# Substitutions in a minibinder against a WXG100 family protein

A largely helical protein surface poses a problem of shape and solvation. Its exposed nonpolar side chains need partners that fit between them, while neighboring charges must stay hydrated or be compensated. The target here is a WXG100 family type VII secretion target from Arthrobacter, possibly a single domain of it. All structures and effects described are computed, and none is a measurement.

Target sequence: MDGQAVWRFPDDPGGGVAVQVSAFEAELRRHRDILDDLRRQALSVTLLSWESPAGRSFRTYLWARCAELARTVELLGAAAEELGSYGRLLGEAELLQRQVGL

Starting binder: KKKKKKKKKKAKLAEKLDKKFSRVETQLRKVRRRLVKTLDVKGLGKLFIRFFNDSDTGNPPDPPDNHSAASFFFRFFSGRFRKFLSLLRFFR

Folding the sequences together gives this model.
Amino acid sequence: MDGQAVWRFPDDPGGGVAVQVSAFEAELRRHRDILDDLRRQALSVTLLSWESPAGRSFRTYLWARCAELARTVELLGAAAEELGSYGRLLGEAELLQRQVGL
Amino acid sequence: KKKKKKKKKKAKLAEKLDKKFSRVETQLRKVRRRLVKTLDVKGLGKLFIRFFNDSDTGNPPDPPDNHSAASFFFRFFSGRFRKFLSLLRFFR
């Protein structure tokens, strides 16, 4: 799915809003896992024996990037949880709508 | 009375949905801003070049048994960064 036109508010007549929300939550979790894997691999690089000024500078930079990756992984998790909660509320609203007239 | 109660419940759910969606938007904007900072594309590119071309940085690094993380950074920049940012473009 490319760009902003894919995501609409709940009154989008697309009919599959709960499915779209679930798919987006899955994408957030998938990218969270990819970034966490990248963080773990980057940490393994910091264990390399590269004791030149360039090596120490690279290691310091990479440690800082790994810390930022950890925070981004946390934020992706939180966003996925909020989106999951939103999706559950959509399901409740859909059920109410199927009980007719509202 | 039954119909009026269901209409009131539906309006209450719509309000909850609006508030929850606003929270989702806020969280995704935080993610986008943080991700752009975290994946400092220029800085990572410069470090990648230095890591594999050390003519300007002193002694070459020891041959690591495992340097897959550097290769993974390179593959990440060749595609995944753009794809991931486009996923988040929905929430500027």

The 92-residue binder has three helices, with a long loop between the second and third. Each candidate is made from, and compared with, the best design so far, called the template. Substitutions always refer to the binder, and when they come together the outcome belongs to the pair.

## D62L+F90M

D62L+F90M is predicted to be advantageous and becomes the template. In helix 3, F90 lies against target W7, whereas the more flexible methionine meets target G3. Loop position 62 has no lasting target contact as either residue. Binder K30 also gains target L75, and binder F81 gains target H31, but the contacts do not reveal which substitution helps.

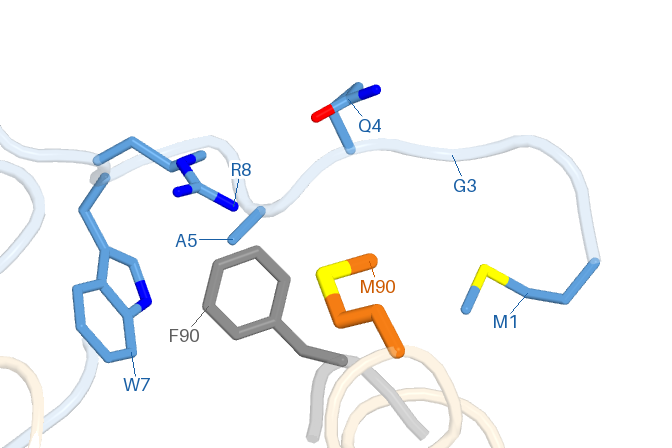
F90M near target G3 and W7, with the old side chain gray, the new one orange and target residues blue. Here and below, any dashes link polar atoms that lie close in one sampled model; the description keeps to bonds found in a majority of the models.

## Q27D+V36R

Q27D+V36R, both in helix 1, is predicted to impair binding and is discarded. Position 27 keeps its contact with target A79, and position 36 stays clear of the target. Aspartate brings negative charge near target E82 and favors helices less than glutamine, either of which could contribute.

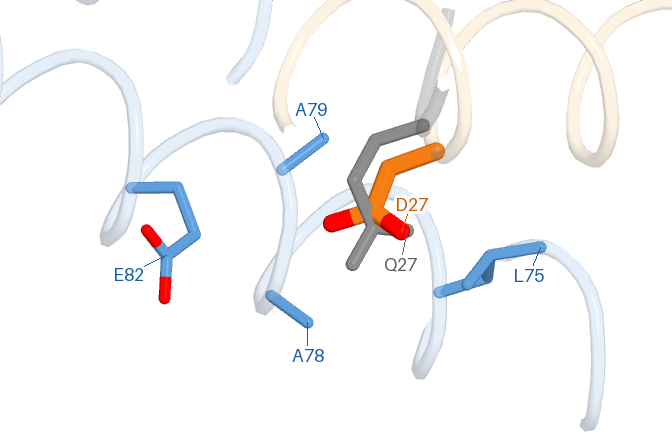
Q27D among target L75, A78, A79 and E82.

## F72A+F91M

F72A+F91M is predicted to be damaging, and the template stays. These helix 3 phenylalanines cover target A42 and L62 (F72) and target W7 (F91). The candidate cannot be placed reliably, so lost aromatic surface is only a plausible explanation.

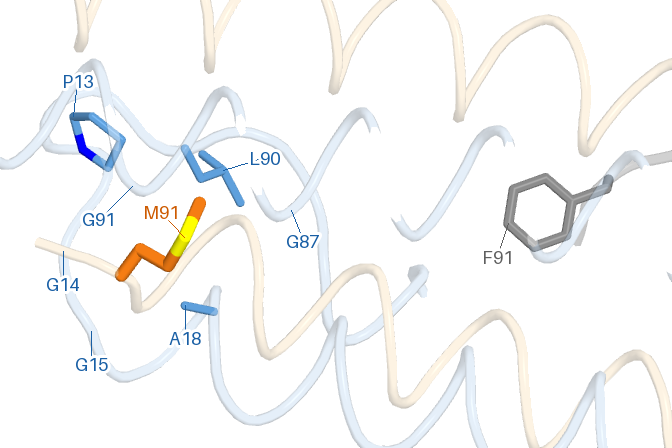
F91M near target P13, A18 and L90, with the candidate overlaid on the earlier design's pose.

## L17Y+L62V

For L17Y+L62V, the prediction is severely impaired binding, and neither substitution is kept. In helix 1, L17 nestles among target F9, Y86, L89 and L90, while binder L62 makes no persistent contact. The new arrangement is uncertain, but a larger, hydroxyl-bearing ring may fit this nonpolar patch poorly.

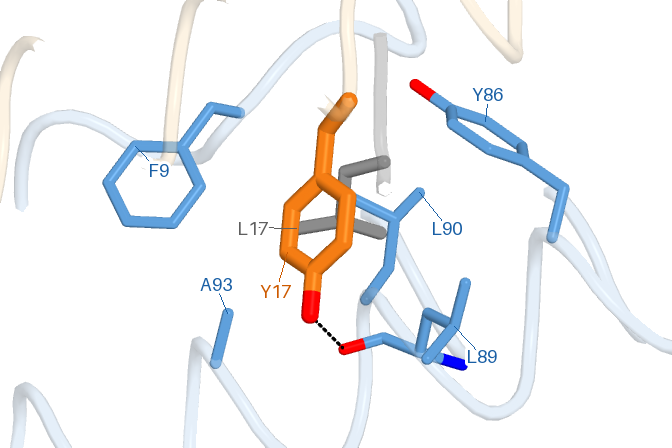
L17Y among target F9, Y86, L89, L90 and A93.

## F21I+V24M

The helix 1 pair F21I+V24M is predicted to be highly damaging and is dropped. F21 ordinarily touches target W7, R8 and Y86, and V24 touches target W7, E82 and L83. No dependable complex emerges. Adding a branch at one position and length at the next turn could disturb their joint fit.

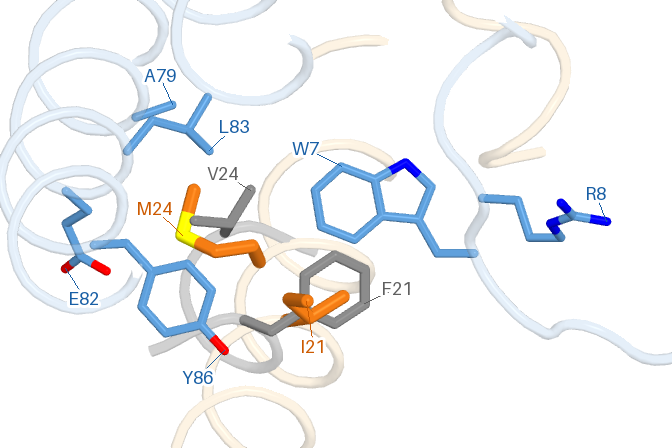
F21I and V24M near target W7, E82, L83 and Y86.

## T38R+A69I

T38R+A69I is predicted to impair binding and is not retained. T38, in helix 1, touches target L69 and hydrogen-bonds to target T72. Arginine instead forms a salt bridge with target E68, but also approaches the positive target R71. In helix 3, isoleucine loses alanine's contact with target F58, and the binder shifts. The salt bridge apparently does not repay these costs.

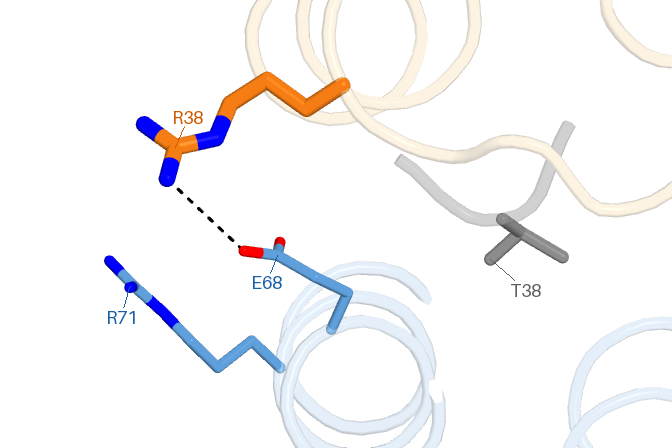
T38R beside target E68 and R71, with the old binder overlaid on the new pose.

## F51P+L87I

With F51P+L87I, binding is predicted to be impaired, so the template stands. Proline gives up the contact of F51 with target W50 and, lacking a backbone NH, may distort helix 2. In helix 3, position 87 trades a marginal contact with target F24 for one with target Q20 as the binder repositions.

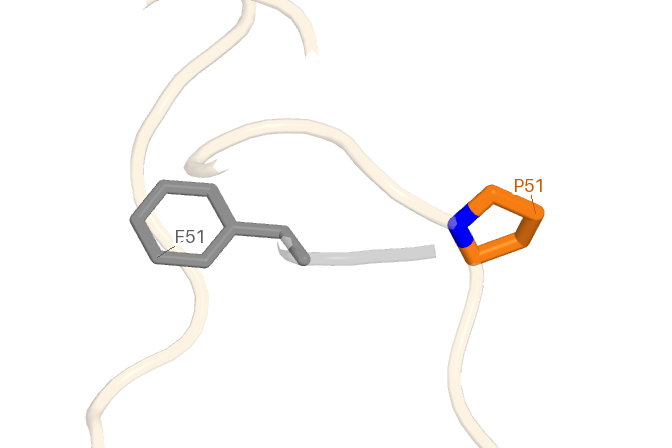
F51P with the old binder overlaid on the new pose, and no target residue near enough to draw.

## T38D+K83T

T38D+K83T is predicted to improve binding greatly and becomes the template. In helix 3, K83 has no stable target contact, whereas the compact threonine settles against target H31 and L35. The binder shifts, bringing its F51 onto target Y61 and its F52 onto target W50. Binder R34 exchanges its salt bridge with target E68 for a hydrogen bond to that residue's backbone.

D38 loses threonine's contacts with target L69 and T72 and sits near the like-charged target E68, which looks unfavorable. The gain may therefore reflect better overall seating, although neither substitution is tested alone.

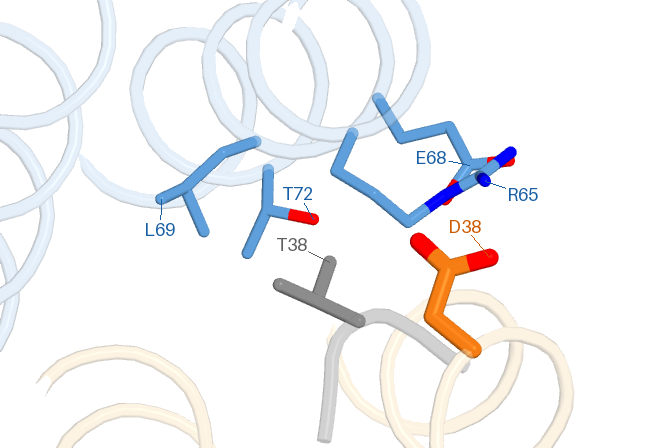
T38D among target R65, E68, L69 and T72.

## Q27D+F52L

Q27D+F52L is predicted to be damaging and is set aside. Position 27 keeps target A79 but exchanges target E82 for L75. In helix 2, leucine loses the contacts of F52 with target W50 and F58, and neighboring binder F51 leaves target S57 and Y61. A loosened aromatic cluster is a possible cause, though Q27D has now accompanied two setbacks.

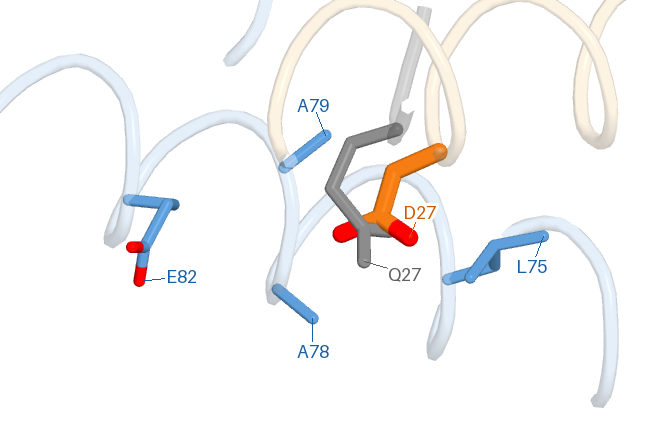
Q27D with target L75, A78, A79 and E82 around it.

## D56N+L87F

The prediction for D56N+L87F is a large impairment of binding, and it is rejected. Loop residue D56 only grazes target S52 and P53, whereas L87 now rests against target H31 and L76. A rigid ring might crowd that spot, but the candidate's placement is too uncertain to confirm this.

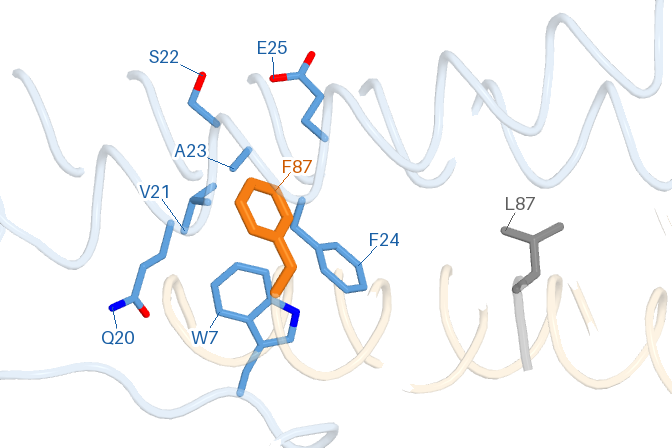
L87F near target W7, Q20 and F24, with the candidate overlaid on the earlier design's pose.

## K9V+P63Y

K9V+P63Y is predicted to be tolerated, without displacing the template. In helix 1, valine barely reaches target L96, which the longer lysine contacts. In the loop, tyrosine preserves proline's contact with target L48. Both positions seem to allow some latitude.

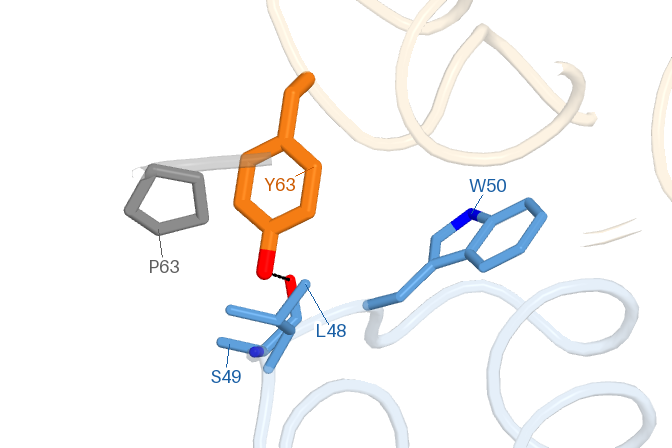
P63Y beside target L48, S49 and W50, with the old binder overlaid on the new pose.

## F52L+F76L

F52L+F76L is predicted to impair binding severely and is not adopted. Position 52 again loses target W50 and F58. In helix 3, F76 spans target L38, A42, L62 and L69, but leucine reaches only target L38 and A42. Leucine remains hydrophobic, so the likely shortfall is size and shape.

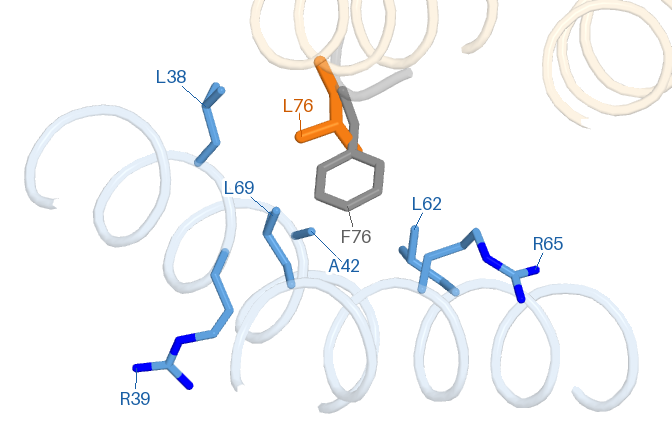
F76L among target L38, A42, L62 and L69.

## M90H+R92M

At the C-terminus, M90H+R92M is predicted to be very damaging, leaving the template unchanged. M90 now lies across target F24, E27 and L28, while R92 has no regular partner. The model finds no trustworthy placement. Polar, rigid histidine may be a poor replacement for methionine on this largely nonpolar patch.

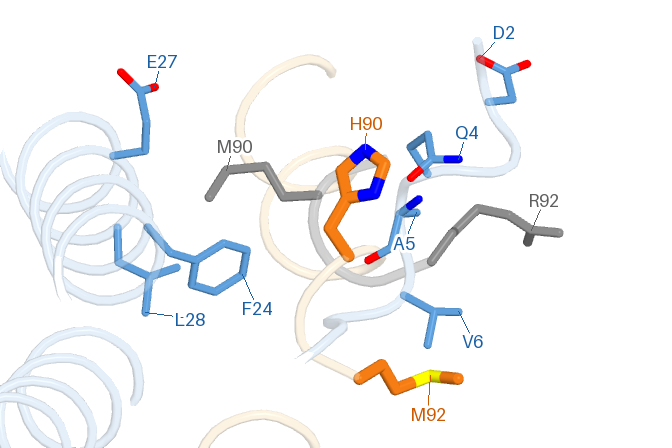
M90H and R92M near target F24, E27 and L28, with the candidate overlaid on the earlier design's pose.

## P60K+F76Y

P60K+F76Y is predicted to be tolerated, and the template is retained. Lysine loses the loop proline's contact with target W50. Tyrosine keeps the contacts of F76 with target L38, A42, L62 and L69, suggesting that the ring's reach matters here and that a hydroxyl can be accommodated.

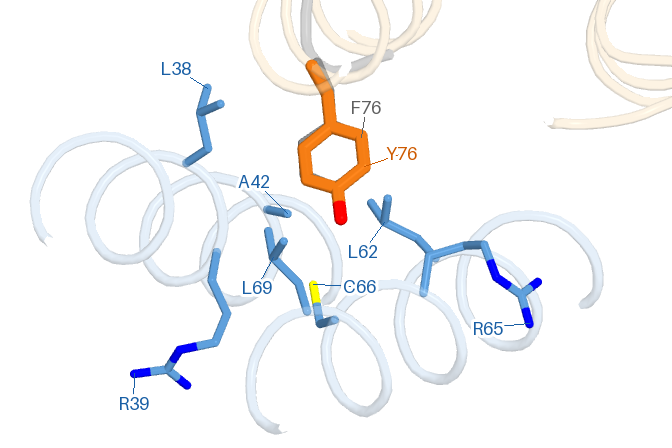
F76Y among target L38, A42, L62, R65 and L69.

## D38K+F51N

D38K+F51N is predicted to be severely damaging and goes no further. Lysine would remove the like-charge pairing with target E68, but small, polar asparagine replaces a ring lying against target S57, F58 and Y61. Losing that ring may dominate, although without a credible complex the two effects remain unresolved.

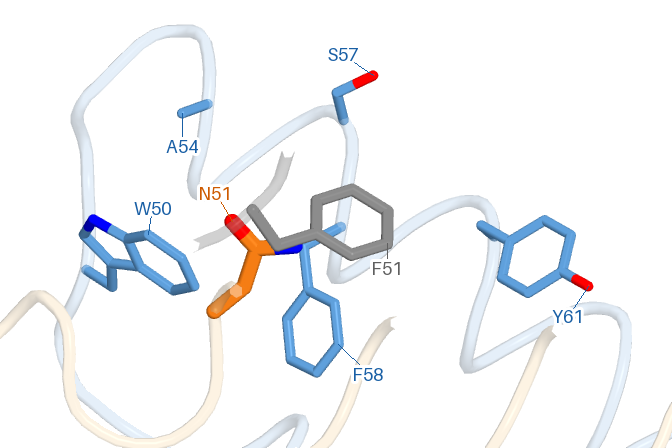
F51N near target W50, S57, F58 and Y61.

## F72M+S86D

Both in helix 3, F72M+S86D is predicted to be tolerated, though it is not carried forward. Methionine keeps target A42 and V45 while losing target Q41 and L62. Aspartate still touches target H31 but lacks serine's hydrogen bond. Given the earlier result with alanine, position 72 may need nonpolar bulk more than aromaticity.

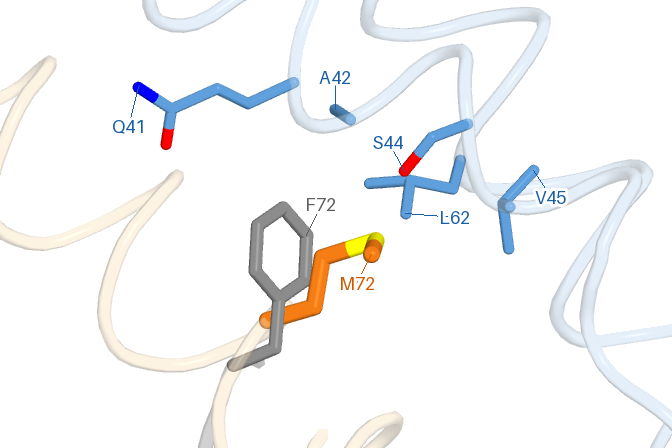
F72M near target Q41, A42, V45 and L62.

## F21K+T57R

F21K+T57R is predicted to leave binding essentially unchanged, so the template remains. Lysine preserves contact with target F9 and Y86, presumably through its methylene chain. In the loop, arginine loses the backbone hydrogen bond between T57 and target W50. Binder F51 and F52 also lose aromatic contacts, so those losses alone cannot explain the earlier setbacks.

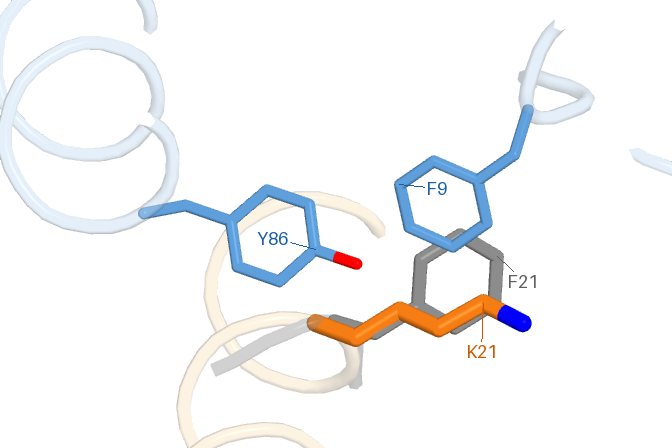
F21K beside target F9 and Y86.

## L47F+L87F

Binding is predicted to be greatly impaired by L47F+L87F, which is discarded. In helix 2, F47 adds target F58 to leucine's contact with target Y61, but binder F51 loses target S57 and Y61. F87 leaves target H31 and L76 for target F24. The added rings seem to rearrange the packing more than they reinforce it.

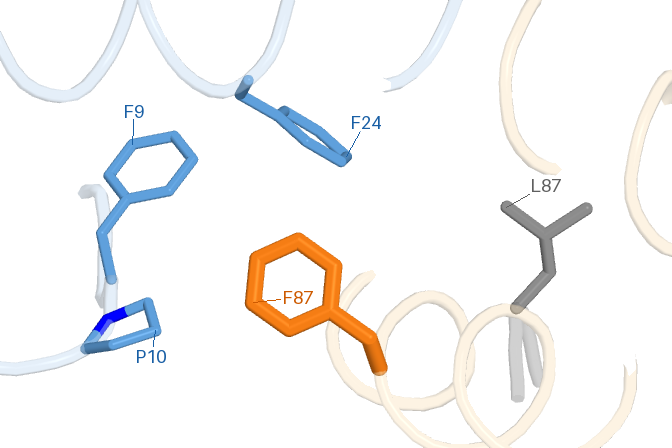
L87F near target F9, P10 and F24, with the old binder overlaid on the new pose.

## L62M+F77H

L62M+F77H is predicted to be strongly damaging and is not kept. Binder L62 now touches target V45 and L48, and F77, in helix 3, lies against target Y61 and R65. The candidate's position is unresolved. Histidine's polarity may be the greater disturbance, since methionine stays nonpolar.

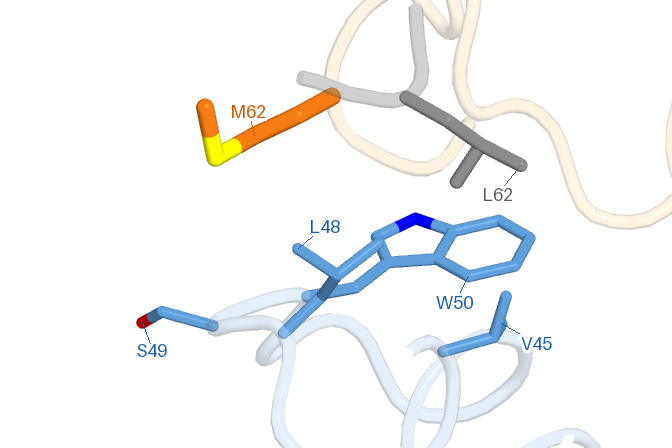
L62M near target V45, L48 and W50, with the candidate overlaid on the earlier design's pose.

## The resulting design

The best design carries T38D+D62L+K83T+F90M. It is predicted to bind far better than the starting binder, and its interface is modelled with confidence.

Final binder: KKKKKKKKKKAKLAEKLDKKFSRVETQLRKVRRRLVKDLDVKGLGKLFIRFFNDSDTGNPPLPPDNHSAASFFFRFFSGRFRTFLSLLRMFR

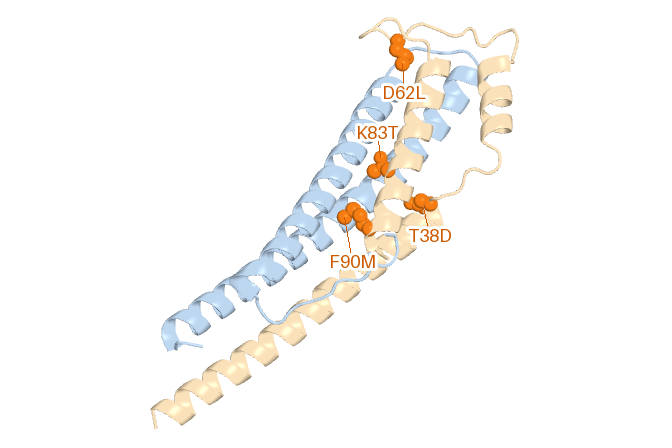
The final complex, with the target pale blue, the binder pale orange and side chains differing from the start as orange spheres.

## What the target wants from a binder

The predictions favor extended nonpolar contact from all three helices, although paired substitutions make each positional preference an inference. In helix 1, they favor binder L17 against target Y86, L89 and L90, compact V24 against target L83, and neutral Q27 beside target E82. In helix 2, they favor rings at binder 51 and 52, facing target W50, F58 and Y61, with leucine at binder 47. The loop's L62 covers target V45 and L48.

In helix 3, the predictions favor phenylalanine or methionine at binder 72, phenylalanine or tyrosine at 76, and phenylalanine at 77, together covering the target from L38 to L69. Binder T83, L87, M90 and F91 continue the interface over target F24, L28, H31 and L35. T83 is supported only together with D38, and M90 only together with binder L62.

Binder positions 9, 60 and 63 appear permissive, and 21 accepts lysine. The predictions argue against shrinking the central aromatic side chains, placing proline in helix 2, adding rings at binder 17 or 87, and putting histidine at 77 or 90. Neither positive residue tried at binder 38 comes with a predicted gain, despite nearby target E68, so overall fit appears a better guide than a single charge pair.